The binder, an antibody Fv, covers a largely charged surface on a thermonuclease family protein from Alphaproteobacteria. The patch consists mostly of arginine-rich loops, together with a few residues from neighboring strands.

Target sequence: MASPAAAFELCSSSKRHTCVVDGDTVWIQGEKIRLADIDTPETEARCERERVGAAAAADRLAELLGPGAFEIKRGDPLDGRLVDRHGRTLAVIEIDGVSVGAMLVEEGLARQWTGRRQSWCD

Starting design: VH: QVQLQQSGPRLVRPSQTLSLTCAISGDSITNTDAQWSWIRQSPSRGLEWLGRTHYNVRWYNDYAVSVKSRITVNPDTSRNQFTLQLNSVTPEDTALYYCARVDVRRGIIYFAYWGQGTLVTVSS VL: QSALTQPASVSGSPGQSITISCTGTSSDIGGYDDISWYQQHPDKAPKVLLYDVSKRASGVSSRFSGSKSGNTASLTISGLQAEDQADYHCSSGAGNVELVFGGGTKLTVL

In silico complex, binder last:
């Protein structure tokens, strides 16, 4: 039924095709994608709270994407832009019509994107 | 180790096209964690980012508003290099031109590696 | 005129600390953490010192540190040495696409 060991892994220097970078950035089949509807803590964190939150968000994203039953809706929902300044594809990823980003927000692992990043260190 | 080697003419006449080439060694131009930029430096304007080419499944280009109507940055994957073309130059385009590899991994962005620089004079 | 404002020059004596400012707006310095600092000796290409506001590039001395408050980023050089005499440039993301630089600061030691 489901493929064992087909879950998304966290990225390493040798596996950059399909893996999770952090809670809002993922490689899918060689495409680097930024979840455009959310912001998550950075793995290169400014404080311990952010570091722990970043790890949690990344692990959860990998878990959610693991079954492979998701749809990528490319484009920034706010203005239709296809790539950000860092060269990542802007997209919303959905499972059964529900944004994965929205799931992370509901679980307290992300915040909705409002056009700018806000501090995770209070 | 990443190295960037620039080449191209150092004198260009007004109204002509300025063309420079940047050859890459130690990395691939299709590295999605890198962007390939042109920057110029003059006494009056200091350092000025001009534009970039970058790869993420397909090629994307972004240009500074000040030169957007005149600039093209082209990748050449077979030679692992990228070029700058700046059309309709004037003496105000006289500058020291640099290519650079911009690191963009994990949401950071900075000019990590620079070419040696090419002083281009626009004069009749 | 450059998008970010730096003092044209600063000076200090060996062993002292100096700070170079880089002031912009909420559309660049104030709104983004894509802030980096570069050292440029005469006739040389710029070399990255700091990125992401305060993170040191590989091989850069801990004498170099960075910070940001509001619309102003700062580079601090402690324990000044003769070889620190150079031009210093700041850079920031601006809006969705652009990267902008400050006008540069000439540091004179002694």
């Amino acid at each position: 039924m489901a493929s064992p060991a087909a879950a998304f892994e966290l990225c390493s220097s040798s596996k950059r095709h399909t893996c999770v970078v952090d809670g809002d950035t993922v490689w899918i089949q060689g495409e680097k994608i930024r979840l455009a509807d959310i912001d998550t803590p950075e793995t290169e964190a400014r404080c311990e709270r952010e570091r722990v939150g970043a790890a949690a968000a990344a692990d959860r994203l990998a878990e959610l994407l693991g079954p492979g039953a998701f749809e990528i809706k490319r484009g920034d929902p706010l203005d239709g832009r296809l790539v950000d300044r860092h060269g990542r594809t802007l997209a919303v990823i959905e499972i059964d019509g529900v944004s994965v980003g929205a799931m992370l927000v509901e679980e307290g692992l992300a915040r909705q994107w409002t056009g700018r990043r806000q501090s995770w260190c209070d | 180790q990443v190295q960037l080697q620039q080449s191209g003419p150092r004198l260009v006449r007004p109204s002509q096209t300025l063309s420079l080439t940047c050859a890459i060694s130690g990395d691939s131009i299709t590295n999605t964690d890198a962007q390939w930029s042109w920057i110029r430096q003059s006494p009056s304007r200091g350092l000025e980012w001009l534009g970039r080419t970058h790869y993420n499944v397909r090629w994307y280009n972004d240009y500074a508003v000040s030169v957007k109507s005149r600039i093209t940055v082209n990748p050449d994957t077979s030679r692992n290099q990228f070029t700058l073309q700046l059309n309709s130059v004037t003496p105000e385009d006289t500058a020291l031109y640099y290519c650079a590899r911009v690191d963009v991994r994990r949401g950071i962005i900075y000019f990590a590696y620079w070419g040696q620089g090419t002083l281009v004079t626009v004069s009749s | 005129q450059s998008a970010l404002t730096q003092p044209a020059s600063v000076s200090g004596s060996p062993g002292q600390s100096i700070t170079i400012s880089c002031t912009g707006t909420s559309s660049d310095i104030g709104g983004y953490d894509d802030i980096s600092w570069y050292q440029q000796h005469p006739d040389k290409a710029p070399k990255v010192l700091l990125y992401d506001v305060s993170k040191r590039a590989s091989g850069v001395s801990s004498r170099f540190s960075g910070s940001k408050s509001g619309n102003t980023a700062s580079l601090t050089i402690s324990g000044l040495q003769a070889e620190d005499q150079a031009d210093y440039h700041c850079s920031s993301g601006a809006g969705n696409v652009e990267l902008v630089f400050g006008g540069g600061t000439k540091l004179t030691v002694l």

All structures and effects here come from a predictive model rather than experiment, and real binding may differ. HC and LC mark the binder's heavy and light chains, numbered sequentially rather than by an antibody scheme; unmarked residues are the target's.

At the start, CDR-H3, CDR-L1 and CDR-L3 gather around the target loop carrying Arg85 and His86. HC Asp33 pairs with Arg16 and Lys32, while HC Arg105 and LC Lys55 pair with Glu44. Each variant is built on and compared with the working design, the best so far.

## Variant 1

HC p.Arg52Asn with LC p.Lys55Tyr is predicted to be very harmful. HC Arg52 only grazes Arg85, whereas LC Lys55 forms a salt bridge with Glu44 and hydrogen-bonds to its backbone. Tyrosine cannot replace that charge, which may matter, but the variant has no reliable pose and either edit could be responsible.

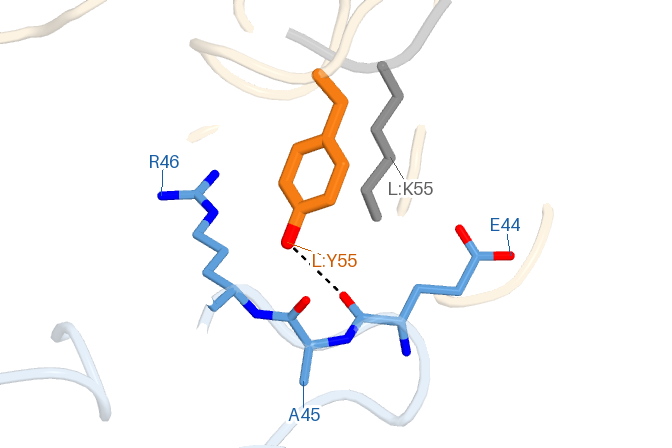
LC p.Lys55Tyr near Glu44, Ala45 and Arg46, with the old side chain gray, the new one orange and target residues blue. The close-ups each come from a single predicted structure, whose polar contacts are dashed; the text follows the consensus of the predictions, so the two can differ.

## Variant 2

HC p.Arg52Glu with LC p.Val97Tyr is strongly disfavored by the calculation. Both original residues merely brush Arg85, and the new complex is too uncertain for contacts to explain the loss. Both variants so far replace HC Arg52, hinting at an indirect role for it.

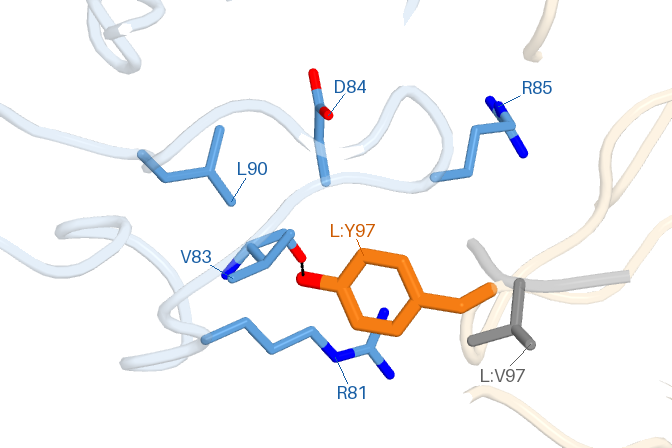
LC p.Val97Tyr beside Arg81, Val83, Asp84 and Arg85.

## Variant 3

HC p.Arg105Ser is expected to enhance affinity and enters the working design. This CDR-H3 position gives up its salt bridge with Glu44 for a faint contact with Lys32. The contacts do not explain the gain; perhaps a small, neutral side chain is easier to accommodate here.

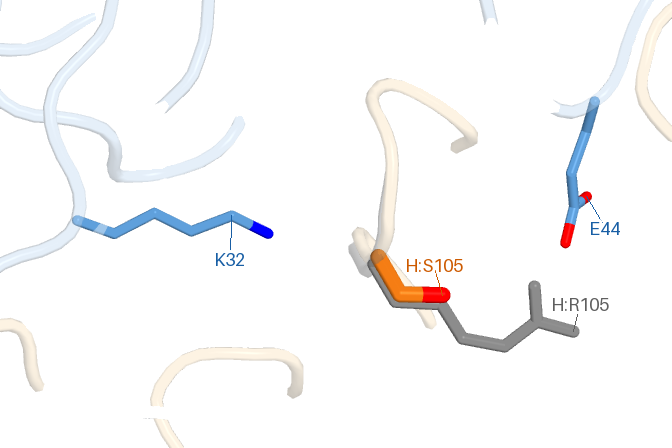
HC p.Arg105Ser with Lys32 and Glu44.

## Variant 4

With HC p.Ile109Arg, LC p.Gly31Asn and LC p.Asp34Gly, the Fv is far less likely to bind, by the model. In the working design, HC Ile109 rests against Arg85 and His86, LC Asp34 pairs with Arg85, and LC Gly31 skims Arg116. No dependable pose emerges. Adding a positive charge beside Arg85 while removing its acidic partner is a plausible cause.

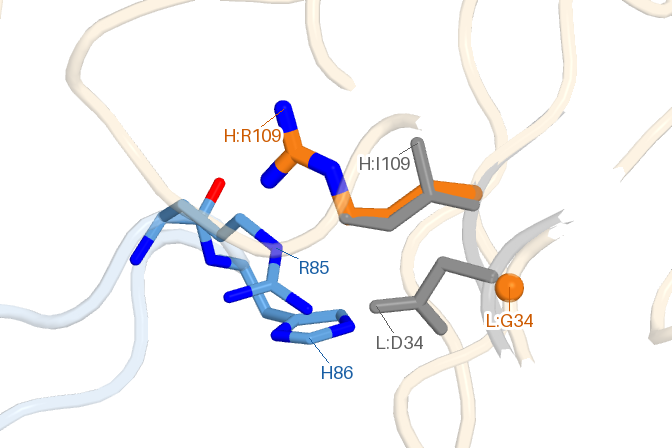
HC p.Ile109Arg and LC p.Asp34Gly near Arg85 and His86, overlaid on the working design's pose.

## Variant 5

LC p.Asp34Phe is predicted to destabilize the complex severely. Phenylalanine cannot keep this CDR-L1 residue's salt bridge to Arg85, and the model cannot place the variant with confidence. The single edit shows that the position is sensitive, though lost charge and added aromatic bulk remain competing explanations.

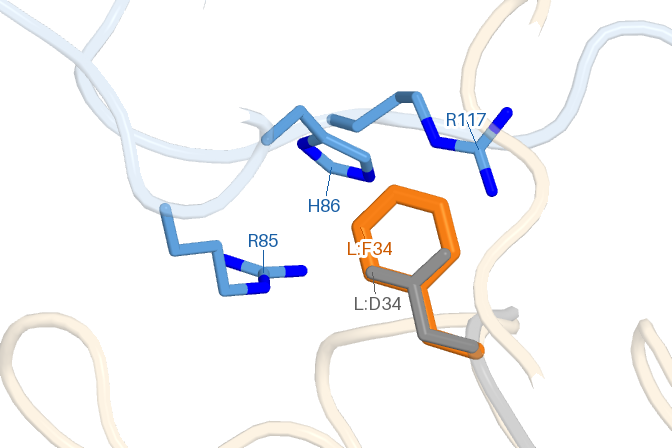
LC p.Asp34Phe near Arg85, His86 and Arg117, overlaid on the working design's pose.

## Variant 6

Together, HC p.His54Tyr, HC p.Gly107Asp and LC p.Asp34Glu are predicted to be helpful, and all are carried forward. HC Tyr54 packs against Gly87, which the histidine scarcely reaches. Where glycine offers only a backbone hydrogen bond to His86, HC Asp107 forms salt bridges with Arg88 and Arg117, despite lying near the like-charged Glu42. The longer LC Glu34 keeps the Arg85 bridge and adds a hydrogen bond to His86. Acids appear to suit this basic patch, although no edit can be credited alone.

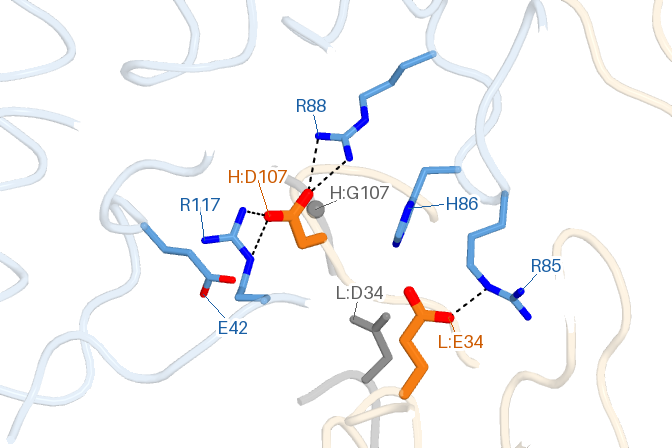
HC p.Gly107Asp and LC p.Asp34Glu among Glu42, Arg85, His86, Arg88 and Arg117.

## Variant 7

HC p.Asp33Phe with LC p.Tyr32Phe is expected to reduce affinity sharply. HC Asp33 in CDR-H1 bridges to Arg16 and Lys32, and LC Tyr32 lies against Arg85. The new contacts are unresolved. Losing the acid seems the likelier cause, since the LC edit keeps the ring and removes only a hydroxyl.

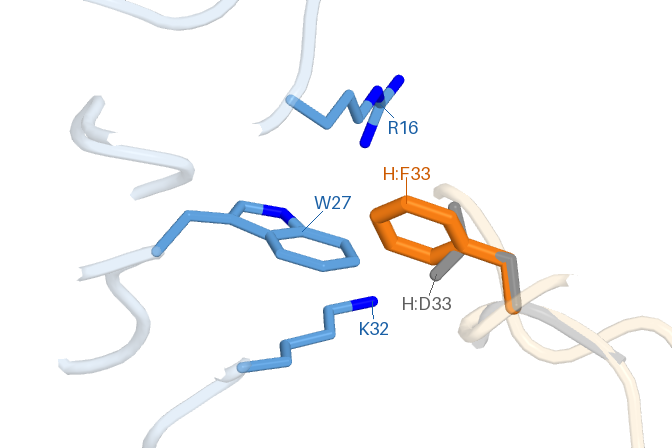
HC p.Asp33Phe near Arg16, Trp27 and Lys32, overlaid on the working design's pose.

## Variant 8

The pair HC p.Val57Lys and HC p.Ser105Glu is heavily disfavored by the calculation. HC Lys57 preserves valine's packing against Glu31 but brings a positive charge close to Arg74. HC Glu105 loses serine's light touch on Lys32 and finds no lasting partner. Repulsion, an unpaired acid or both may be responsible.

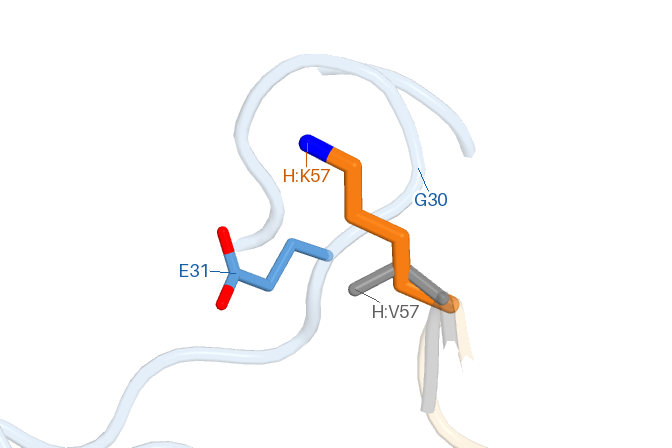
HC p.Val57Lys beside Gly30 and Glu31.

## Variant 9

Combining HC p.Gln35Asp, HC p.Arg106Glu and HC p.Ile109Asn is predicted to be very harmful. Before the edits, HC Gln35 hydrogen-bonds to the Arg85 backbone, HC Arg106 engages Thr43 and Glu44, and HC Ile109 covers Arg85 and His86. The variant has no trustworthy pose. A lost hydrogen-bond donor, an acid facing Glu44 and reduced nonpolar packing could each contribute.

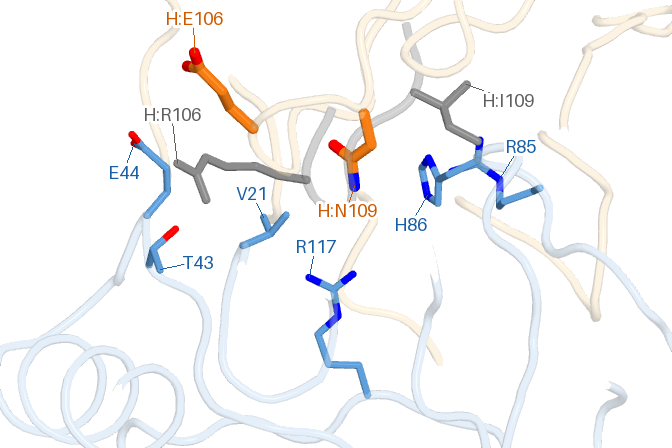
HC p.Arg106Glu and HC p.Ile109Asn with Thr43, Glu44, Arg85 and His86.

## Variant 10

HC p.Val57Arg with LC p.Asn96Asp leaves expected affinity about the same, so the working design stands. HC Arg57 retains the Glu31 contact and also leans on the like-charged Arg74. LC Asp96 keeps a backbone hydrogen bond to Arg85 and gains a salt bridge with Arg81. Elsewhere, HC Asp33 now packs against Trp27, and HC Asp107 against His86. These gains may be offset by repulsion.

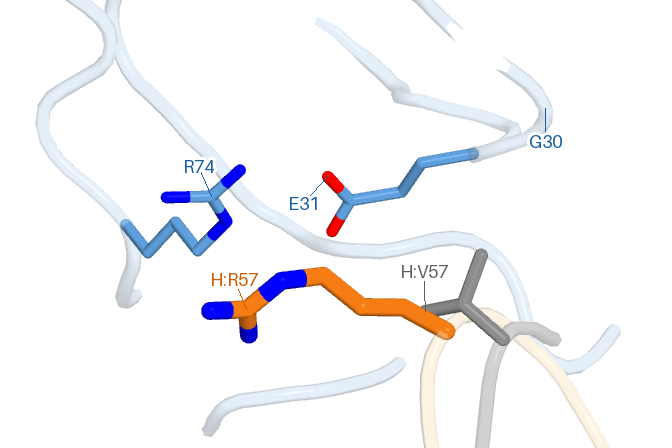
HC p.Val57Arg beside Gly30, Glu31 and Arg74.

## Variant 11

HC p.Arg106Asn is predicted to be harmless, but brings no gain and is not kept. Arginine's hydrogen bond to Thr43 and its packing and salt bridge with Glu44 give way to glancing contacts with Val21, Lys32 and Glu44. Those interactions apparently add little net benefit, perhaps because water solvates the charges about as well.

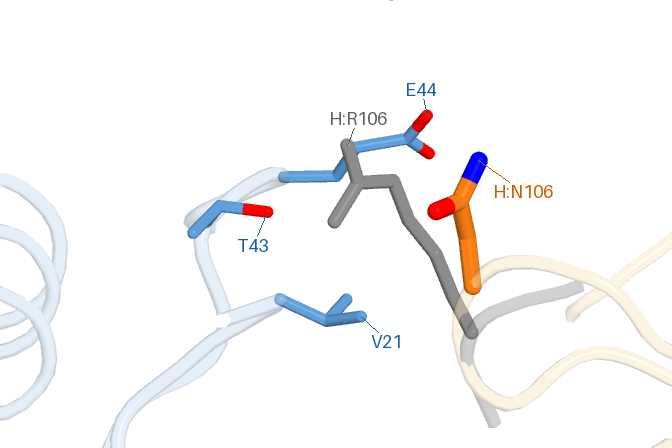
HC p.Arg106Asn with Val21, Thr43 and Glu44.

## Variant 12

With LC p.Glu34Ile and LC p.Val97Tyr, the Fv is about as likely to bind, by the model, and neither edit is retained. LC Ile34 packs against Arg85 but loses the salt bridge and the His86 hydrogen bond. LC Tyr97 reaches much farther than valine, lying along Arg81, Val83, Asp84 and Arg85 and hydrogen-bonding to Arg81 and the Val83 backbone. It may compensate for the missing acid. Its tolerance here also points toward HC Glu52 as the problem in variant 2.

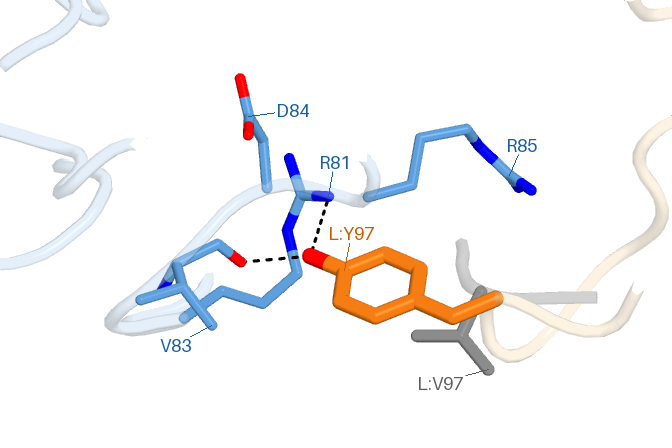
LC p.Val97Tyr with Arg81, Val83, Asp84 and Arg85.

## Variant 13

HC p.Asn56Trp, HC p.Arg106Ser and LC p.Tyr32Gln are jointly predicted to destabilize the complex greatly. HC Asn56 in CDR-H2 hydrogen-bonds to Thr89 and the backbones of Lys32 and Gly87, a network that bulky tryptophan is unlikely to reproduce. The LC edit removes the ring beside Arg85. With no reliable pose the cause is uncertain, but variant 11 makes the loss of HC Arg106 the weakest suspect.

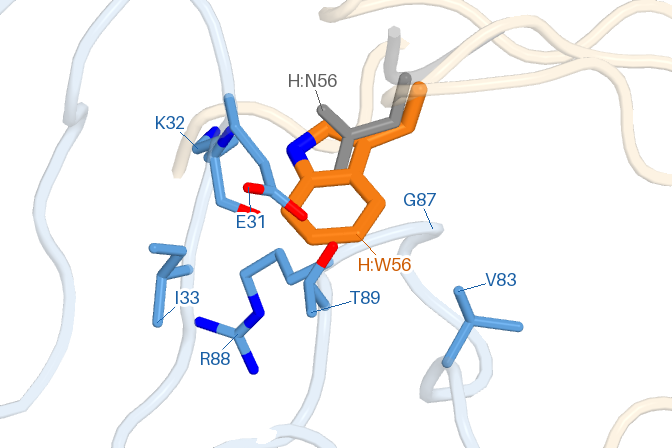
HC p.Asn56Trp near Lys32, Gly87 and Thr89, overlaid on the working design's pose.

## Variant 14

The set HC p.Arg52Ser, HC p.Tyr54Met and LC p.Leu99Tyr is expected to reduce affinity substantially. Locally, little changes: HC Ser52 loses a marginal Arg85 contact, HC Met54 still meets Gly87, and LC Tyr99 grazes Arg85 as leucine does. However, Arg85 exchanges its LC Tyr32 packing and LC Glu34 salt bridge for a bridge to HC Asp62 and a hydrogen bond to the LC Val97 backbone. The LC Ser26 backbone also picks up Arg116. One reading is that HC Arg52 helps keep Arg85 directed toward CDR-L1.

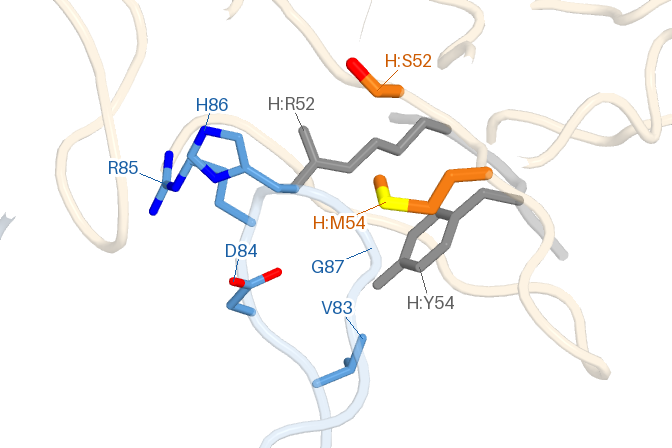
HC p.Tyr54Met and HC p.Arg52Ser beside the target loop from Val83 to Gly87.

## Variant 15

HC p.Ile108Asn with LC p.Gly93Val is favored by the calculation, and both join the working design. HC Asn108, like isoleucine, hardly contacts His86. LC Val93 in CDR-L3 packs against Arg85, which glycine only brushes. Filling space beside that arginine is a plausible source of the gain, though the edits are not tested separately.

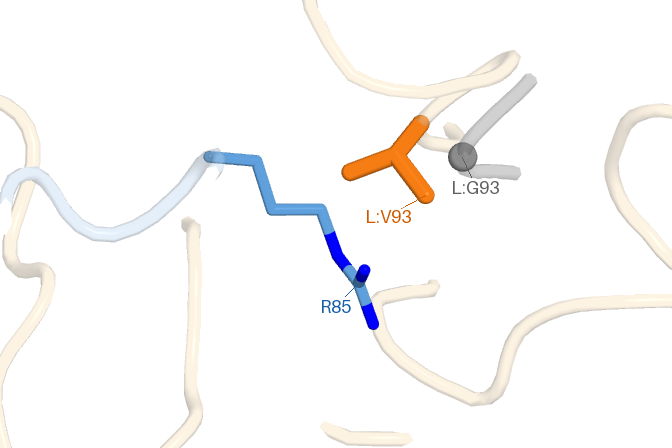
LC p.Gly93Val next to Arg85.

## Variant 16

HC p.Val104Thr is predicted to leave the complex about as stable, and is not adopted. Threonine rests against His86 just as valine does. Their similar branched shapes suggest that fit matters more here than a wholly nonpolar surface.

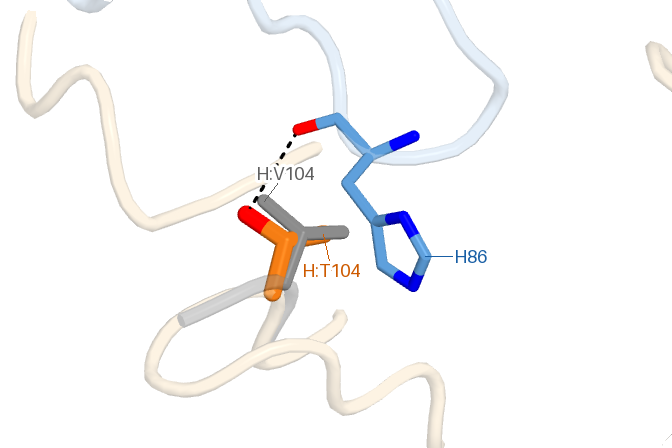
HC p.Val104Thr next to His86.

## The resulting design

The best design is variant 15, carrying HC p.His54Tyr, p.Arg105Ser, p.Gly107Asp and p.Ile108Asn, with LC p.Asp34Glu and p.Gly93Val. By the model, it is far more likely to bind than the starting design, and its interface is confidently predicted.

Final design: VH: QVQLQQSGPRLVRPSQTLSLTCAISGDSITNTDAQWSWIRQSPSRGLEWLGRTYYNVRWYNDYAVSVKSRITVNPDTSRNQFTLQLNSVTPEDTALYYCARVDVSRDNIYFAYWGQGTLVTVSS VL: QSALTQPASVSGSPGQSITISCTGTSSDIGGYDEISWYQQHPDKAPKVLLYDVSKRASGVSSRFSGSKSGNTASLTISGLQAEDQADYHCSSVAGNVELVFGGGTKLTVL

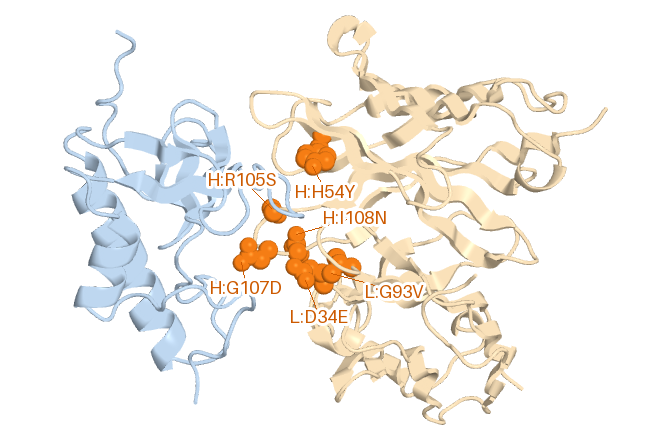
The whole final complex, with the target pale blue, the binder pale orange and side chains that differ from the start as orange spheres.

## What this target wants

The predictions favor a close-fitting enclosure around Arg85 and His86. It combines a ring at LC Tyr32, aliphatic packing from HC Ile109 and LC Val93, a hydrogen bond from HC Gln35, and a small branched residue at HC position 104. An acid suits LC position 34, although isoleucine is tolerated alongside LC Tyr97.

Around this center, the favored designs place acids opposite basic residues, with HC Asp33 facing Arg16 and Lys32, and HC Asp107 facing Arg88. They keep the compact hydrogen-bonding HC Asn56, set HC Tyr54 against Gly87, and use serine at HC position 105. Salt bridges are not equally valuable: those from HC positions 105 and 106 to Glu44 can each go without predicted cost.

The clearest thing to avoid is phenylalanine at LC position 34. The calculation also disfavors variants that replace HC Asp33, HC Arg52, HC Asn56, HC Ile109, LC Tyr32 or LC Lys55, though that evidence comes only from combined edits.